Side-chain substitutions in a minibinder against a PhiE125 gp8 family phage protein

The starting design is a 64-residue helical minibinder that lays its first helix across a PhiE125 gp8 family phage protein from Hyphomicrobiales. All structures here are computed, so every effect on binding is a prediction rather than a measurement.

The target sequence: MTSILVAGPAVEPLSLTDVKTYLRLDNADDDALLGTLIAAARGHIESVTRKALISQQWKWVSDLWPEKGIGLPIGPFQELIKISLFAPDGSETTWPLAEVVQDKQSGKCTIHLAATNSTLPRLRDHDAVEITYQTGFGDAASDVPEDLRLAMLRLIGHWYEHREAVMLAGSGAIIPTQFDQLIGRYCEVRL

The starting binder: SRYYSVDEVYTAQAKTNFARIFLYFGKKEEAKKLIKEAYDIIKKYPESELNEEVKEAYKEIMSQ

Here is the predicted structure of the unmutated complex.
């Protein structure tokens, strides 16, 4: 199975002003760096929590529709956009959203085919099922939980103050001590 | 452990962001390595908005 980021967030959870206020900066010398650090911090938290901070669109792709349903991996779930099924000849059928059951629990969504009334068309062998969905805490920075915004500030501040260490360690390998405790309540149990 | 394609998307985002940070600090060869790795990941996902972001970063960084 495959997941594709179809449409990223339209805004960041923190503005440049938010970050400069936190760091007590009064000039524009590092604005480009700070912009990239904001994106990096958001990406790290989204990666660890599997939560989209700002509304985004993702596509889930698989060979078949599993009997136990399709668990959409990125939360918090907002809505289904489209379900596409592909026949052996490559032709696409848009599956009606009314023909699935959405099992929503704790910000997650599992998609089941409607019971005995659903008859899938014959599917191709690979990448035959696509589900596009909207997910995230909301469209605006104010919709992001404040503790997650604070966690972003902590990462940005750490990377900004340890710029040499970030460069030596590579892809942001140095994380602040006990950072996982700040975001742990948003992390799902992994089996 | 099981590998999810979600992890590949987040890895490509991270490599792209840190490639830009390395470029900001004049580490051109390190930036080029990271952005090449991100590009190799994302070319598997032609419909992603991230794909366009990585391609733009690749052009910028490789021109240095």
């Amino acid at each position: 199975m495959t997941s594709i980021l179809v449409a990223g967030p339209a805004v960041e959870p923190l503005s440049l002003t938010d970050v400069k206020t936190y760091l007590r900066l009064d000039n524009a010398d590092d604005d480009a760096l700070l912009g990239t650090l904001i994106a990096a911090a958001r990406g790290h938290i989204e990666s660890v929590t599997r939560k989209a901070l700002i509304s985004q669109q993702w596509k889930w792709v698989s060979d078949l529709w599993p009997e136990k349903g399709i668990g959409l991996p990125i939360g918090p779930f907002q809505e289904l956009i489209k379900i596409s099924l592909f026949a052996p000849d490559g032709s696409e059928t848009t599956w009606p959203l009314a023909e699935v059951v959405q099992d929503k629990q704790s910000g997650k969504c599992t998609i089941h085919l409607a019971a005995t009334n659903s008859t899938l068309p014959r599917l191709r062998d690979h990448d035959a099922v696509e589900i596009t969905y909207q997910t995230g805490f909301g469209d605006a920075a104010s919709d992001v939980p404040e503790d997650l915004r604070l966690a972003m500030l902590r990462l940005i501040g750490h990377w900004y103050e340890h710029r040499e260490a970030v460069m030596l360690a590579g892809s942001g390998a140095i994380i602040p001590t006990q950072f996982d405790q700040l975001i742990g309540r948003y992390c799902e149990v992994r089996l | 452990s099981r590998y999810y394609s979600v992890d590949e998307v987040y890895t490509a985002q991270a490599k792209t962001n840190f490639a830009r940070i390395f470029l900001y600090f004049g580490k051109k060869e390190e930036a080029k390595k990271l952005i090449k790795e991100a590009y190799d990941i994302i070319k598997k996902y032609p419909e992603s908005e991230l794909n366009e972001e990585v391609k733009e970063a690749y052009k910028e960084i490789m021109s240095q």

At one end of that helix, the binder's Val6, Val9 and Tyr10 sit against the target surface around Arg50, Trp58 and Ile74, and its Asp7 forms a salt bridge with Arg50. Further along, binder residues Phe18, Ile21, Phe22 and Phe25 cover a largely hydrophobic patch that includes the target's Leu33, Val166 and Met167. Outside this helix, the binder's Glu49 makes a backbone hydrogen bond with target Leu5. Each round alters the best design so far, called the template, and is judged against it.

Round one puts histidine in place of the binder's Arg2, in the opening loop. The predicted interaction with the target benefits, and this variant becomes the template. Arginine had no lasting contact, histidine only grazes the target's Met1, and binder Phe18 loses its contact with target Ala40. The contacts do not explain the gain.

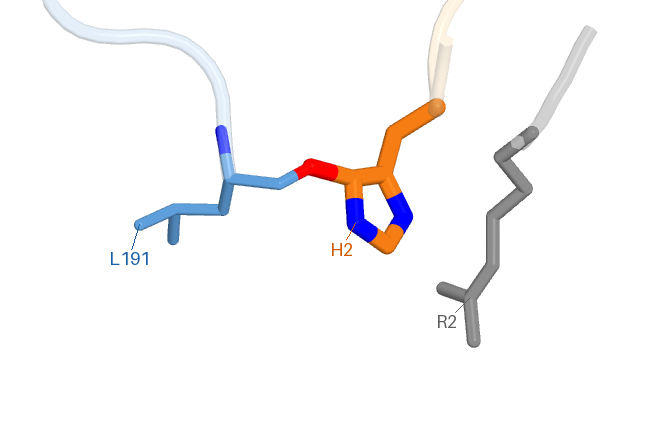
Histidine (orange) in place of Arg2 (gray), with the old binder laid onto the new pose and the target's Leu191 in blue. Each close-up shows one of several predicted models, with close polar atoms joined by dashes; the text goes by what most predictions agree on, which may be fewer bonds.

Round two tries leucine in place of Phe25, at the far end of the first helix. Following this substitution, the binder is predicted to bind more weakly, so the template stays. The phenyl ring lay against the target's Leu33, Arg163 and Met167, whereas leucine reaches only Met167. A shorter, branched side chain probably cannot span this patch.

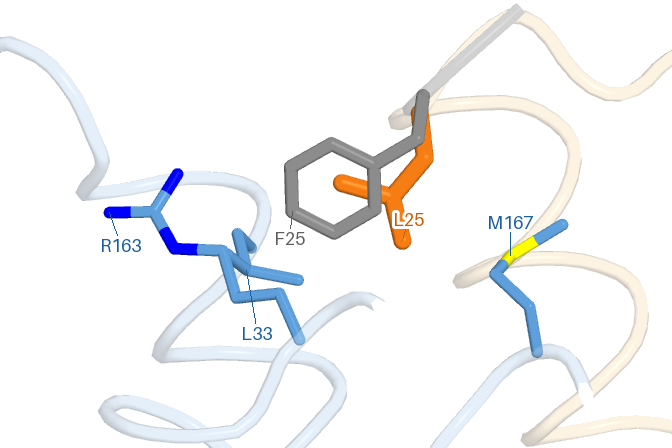
Leucine in place of Phe25, with the target's Leu33, Arg163 and Met167.

Round three combines aspartate in place of Ser5 with tyrosine in place of Phe22, both in the first helix. The computed outcome is essentially no change, and neither is kept. Serine touched the target's Thr2 and hydrogen-bonded to its Ser3 backbone, while aspartate forms a salt bridge with target Arg50 instead. Tyrosine retains the contact with target Met167 and adds packing and a hydrogen bond to the backbone at Val166. These changes may cancel, or each may matter little.

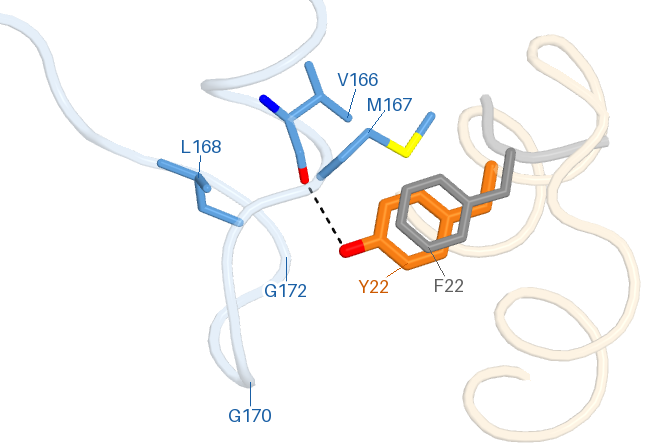
Tyrosine in place of Phe22, with target residues including Val166, Met167 and Gly170.

In round four, with tryptophan in place of Phe25, modeled binding stays about where it was, and the template is retained. The larger ring keeps the target's Leu33, Arg163 and Met167, adds Val166, and gains a backbone hydrogen bond to Arg163. There appears to be room for extra bulk here, but little reward for it.

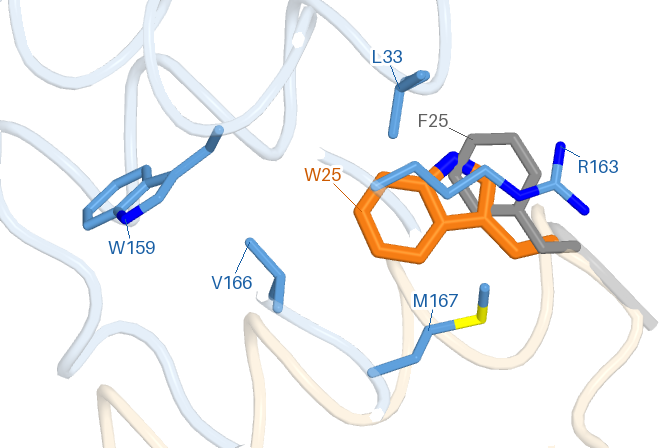
Tryptophan in place of Phe25, with the target's Leu33, Trp159, Arg163, Val166 and Met167.

Round five evaluates methionine in place of Phe25 together with alanine in place of Glu49, in the third helix. This binder is expected to bind about as strongly as the template and is set aside. Methionine loses the target's Leu33 but holds Met167 and, unlike leucine, Arg163, hinting that reaching Arg163 is what counts. Alanine trades contacts with target Ala7 and Gly8 for target Val6 and preserves the backbone bond to Leu5, which needs no particular side chain.

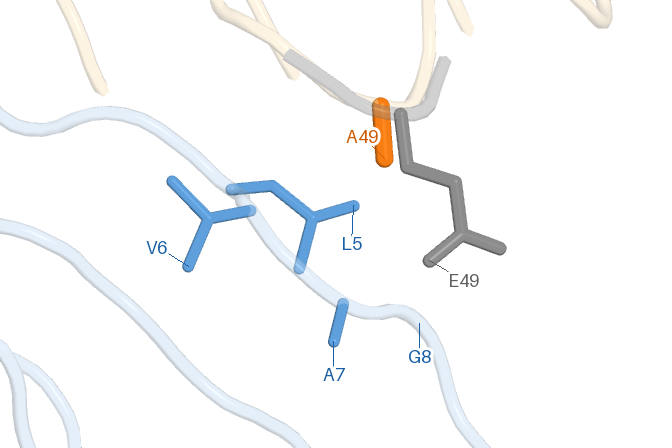
Alanine in place of Glu49, with the target's Leu5, Val6, Ala7 and Gly8.

Round six puts histidine in place of Val9 and tyrosine in place of Asn17, both in the first helix. The variant's affinity is estimated to be higher than the template's, and both substitutions are carried forward. Histidine keeps valine's contact with target Trp58 and also reaches Leu5. Tyrosine covers target Ala39 and Ala40, as asparagine did, and extends to Thr36. Broader ring surfaces plausibly outweigh a hydrogen bond lost between binder Ser48 and target Leu5, though neither substitution can be credited alone.

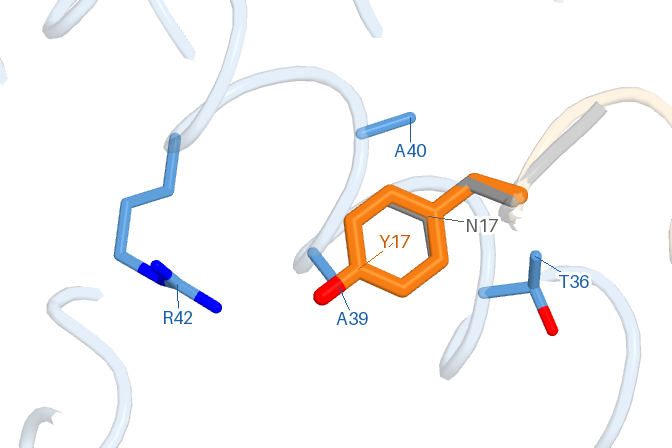
Tyrosine in place of Asn17, with the target's Thr36, Ala39, Ala40 and Arg42.

Round seven restores valine in place of His9 and adds threonine in place of Ser48, a loop residue. The predicted interaction suffers, and the template stands. Valine still meets the target's Trp58 but no longer Leu5, while threonine rests against target Ile4, which serine only brushed. The binder's Ser5 and Tyr17 also lose contacts, although others form. This fits a useful role for His9, but threonine could share the blame.

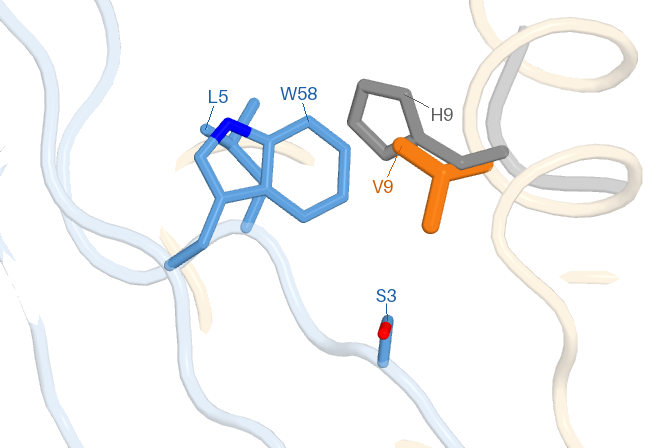
Valine in place of His9, with the target's Ser3, Leu5 and Trp58.

Round eight brings glutamine in place of Tyr10 and histidine in place of Lys15, both in the first helix. Following these substitutions, the binder is predicted to bind far more weakly, and both are dropped. Tyrosine lay against the target's Glu46, Ser47 and Trp58. Glutamine keeps only Ser47 of these and hydrogen-bonds to Arg50, and the binder shifts on the target. Position 15 hardly reaches target Ser171 either way, so the missing ring is the likelier cause, though this pair cannot prove it.

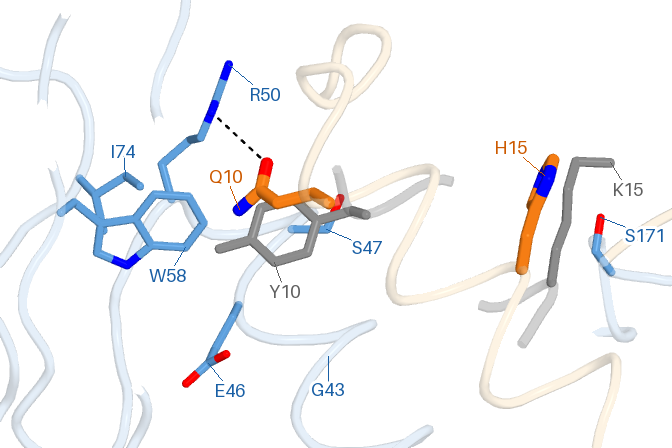
Glutamine in place of Tyr10 and histidine in place of Lys15, with target residues including Glu46, Ser47, Arg50, Trp58 and Ser171.

In round nine, the modeled outcome of glutamate in place of Asp7 is no real change, so aspartate stays. Either acid forms the salt bridge from the first helix to the target's Arg50, suggesting that the pairing tolerates a little extra length.

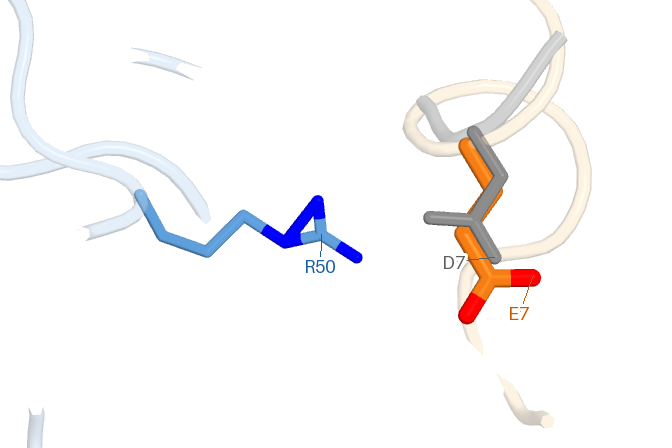
Glutamate in place of Asp7, with the target's Arg50.

When it comes to round ten, alanine in place of Leu34 in the second helix, predicted binding holds roughly level and the template is unchanged. Leucine leaned on the target's Ser171, and alanine makes no persistent contact. That touch on a target loop apparently contributes little.

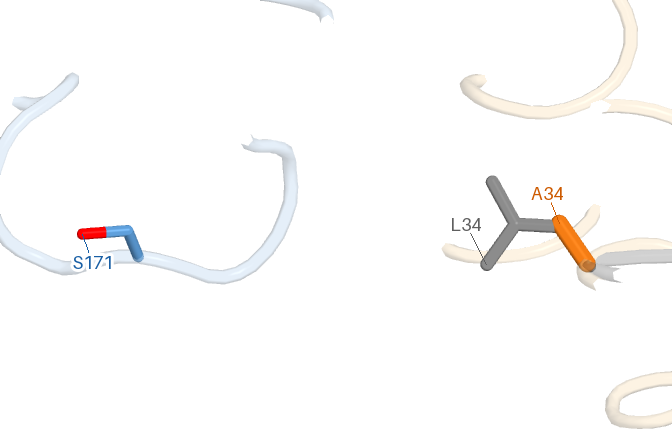
Alanine in place of Leu34, with the target's Ser171.

Round eleven evaluates valine in place of Phe18 and leucine in place of Phe22. The binder is expected to bind about as well as the template, which remains. Position 18 leaves the target's Trp159, Val166 and Ala173 for Gly170, while position 22 gives up Gly170 and keeps Met167. Elsewhere, binder Tyr3 picks up target Arg50 and Lys108, and binder His9 and Tyr10 lose some packing. With so much rearranged, compensation is possible, but neither phenyl ring looks essential.

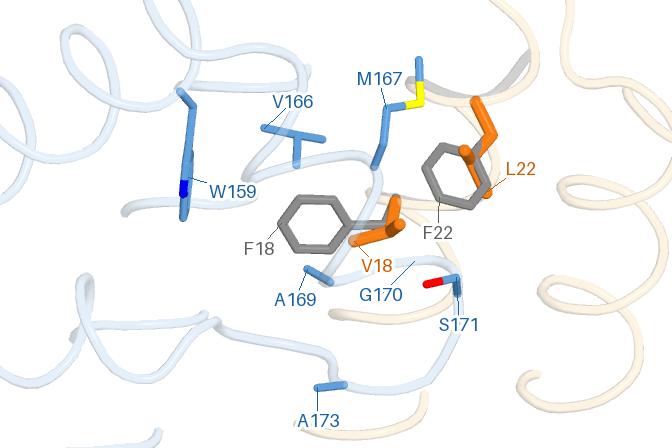
Valine in place of Phe18 and leucine in place of Phe22, with target residues including Trp159, Val166, Met167 and Gly170.

Round twelve puts tyrosine in place of Phe25. Its estimated affinity is close to the template's, and phenylalanine stays. Both rings cover the target's Leu33, Arg163 and Met167, and the added hydroxyl finds no hydrogen-bonding partner on the target.

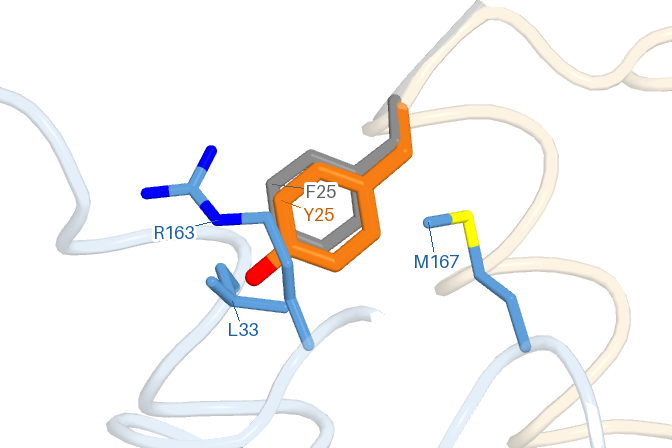
Tyrosine in place of Phe25, with the target's Leu33, Arg163 and Met167.

Round thirteen tries leucine in place of Ile21, in the first helix. The computed interaction is largely unaffected, and isoleucine is retained. Leucine keeps the target's Thr36 and Leu37 and exchanges Leu33 for Val166, seemingly an even trade between hydrophobic neighbors.

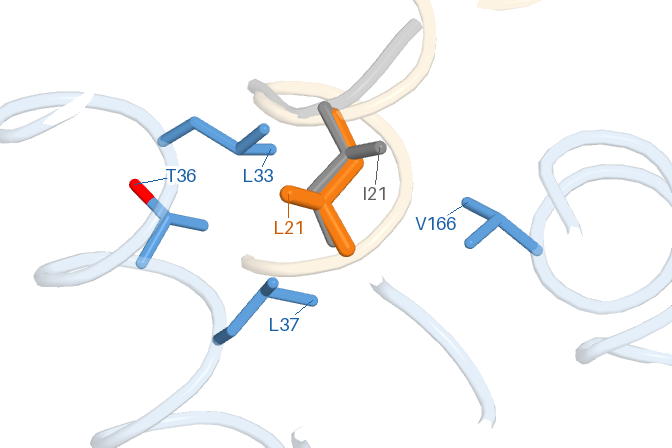
Leucine in place of Ile21, with the target's Leu33, Thr36, Leu37 and Val166.

Round fourteen puts glutamate in place of Tyr10. Following this substitution, the binder is predicted to bind much more weakly, and the template stands. Glutamate hydrogen-bonds to the target's Ser47 and forms a salt bridge with Arg50, but the packing against Glu46 and Trp58 disappears. Binder Val6 also comes away from target Arg50 and Ile74. This time position 10 is changed alone. As with glutamine, new polar bonds seem a poor replacement for a broad ring, perhaps because polar groups must shed water to make them.

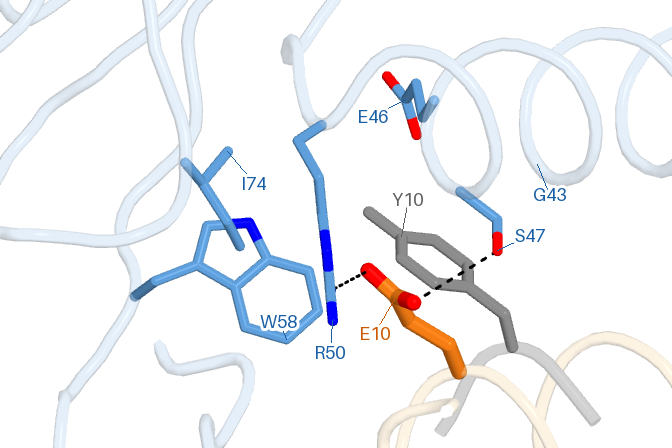
Glutamate in place of Tyr10, with target residues including Glu46, Ser47, Arg50 and Trp58.

Round fifteen pairs isoleucine in place of Phe18 with leucine in place of Phe22. The predicted outcome is no appreciable change, and neither is adopted. Isoleucine meets the target's Gly170 and Ser171 rather than Trp159, Val166 and Ala173, and leucine again loses Gly170 but holds Met167. This region seems to accept several packing arrangements.

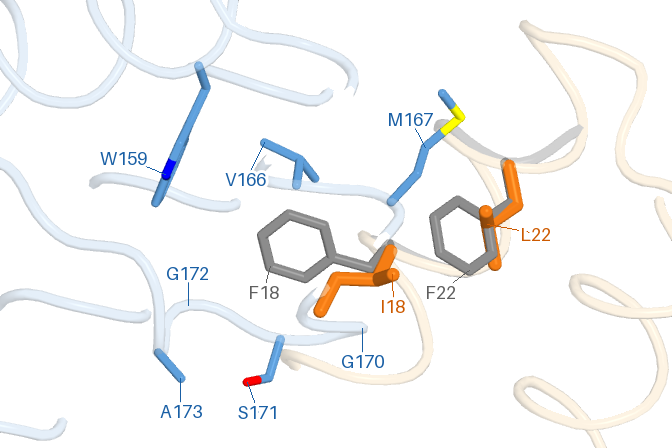
Isoleucine in place of Phe18 and leucine in place of Phe22, with target residues including Trp159, Met167, Gly170 and Ser171.

With tyrosine in place of Phe18 in round sixteen, modeled binding stays about where it was, as does the template. Tyrosine leaves the target's Trp159 and Val166 to lie along Gly170, Ser171 and Ala173, hydrogen-bonding to the Ala173 backbone. Binder Tyr10 loses target Trp58 here, as in round eleven, so its value probably goes beyond that one contact.

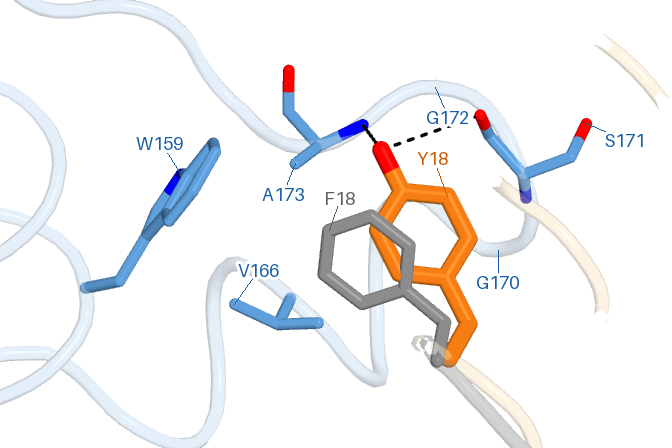
Tyrosine in place of Phe18, with target residues including Trp159, Val166, Ser171 and Ala173.

Round seventeen evaluates leucine in place of Phe22 on its own. This binder is predicted to bind about as strongly as the template and is not carried forward. Contact with the target's Gly170 goes and Met167 remains, suggesting that a medium-sized hydrophobic side chain is enough.

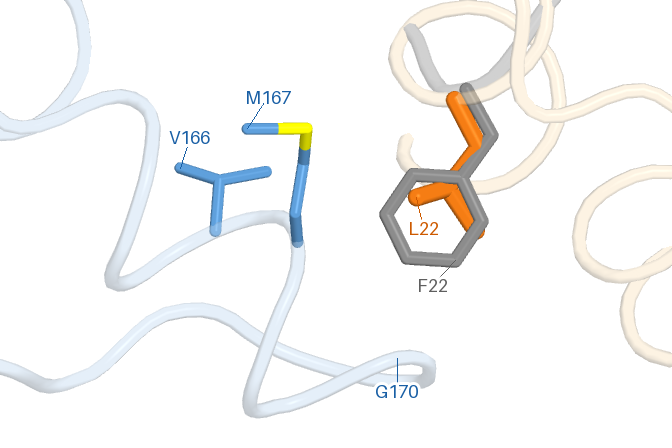
Leucine in place of Phe22, with the target's Val166, Met167 and Gly170.

The best design overall is the template from round six, with histidine in place of Arg2, histidine in place of Val9 and tyrosine in place of Asn17. It is predicted to bind better than the starting design, and its interface is modeled with confidence.

Its sequence: SHYYSVDEHYTAQAKTYFARIFLYFGKKEEAKKLIKEAYDIIKKYPESELNEEVKEAYKEIMSQ

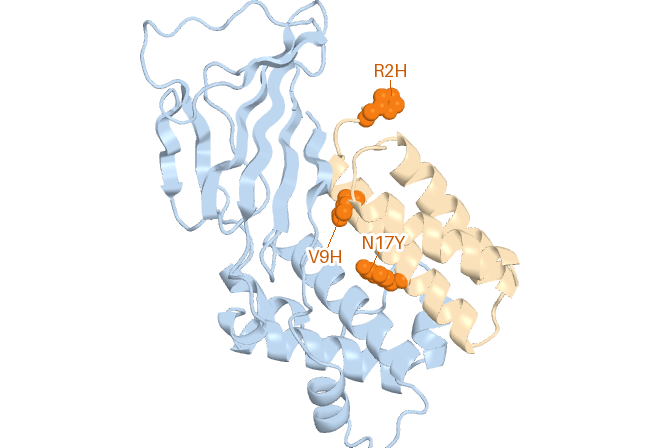
The whole final complex, with the target in pale blue, the binder in pale orange and side chains that differ from the start as orange spheres.

For this target, the predictions favor a binder whose first helix presents broad side chains at a few places. Tyrosine at position 10 has the strongest support, lying against the target's Glu46, Ser47 and Trp58. Histidine at 9 and tyrosine at 17 are favored as a pair, and histidine at 2 helps for reasons the contacts leave open. Position 25 appears to need enough reach to meet both target Arg163 and Met167, which phenylalanine, tyrosine and tryptophan supply, as does methionine in the combination tried.

The predictions are more relaxed elsewhere, accepting several hydrophobic or aromatic side chains at binder positions 18 and 22, isoleucine or leucine at 21, alanine at 34, and either acid at 7 opposite target Arg50. They disfavor leucine at 25, valine at 9 combined with threonine at 48, and above all trading the ring at 10 for a flexible polar or acidic side chain, even one that gains a hydrogen bond or salt bridge.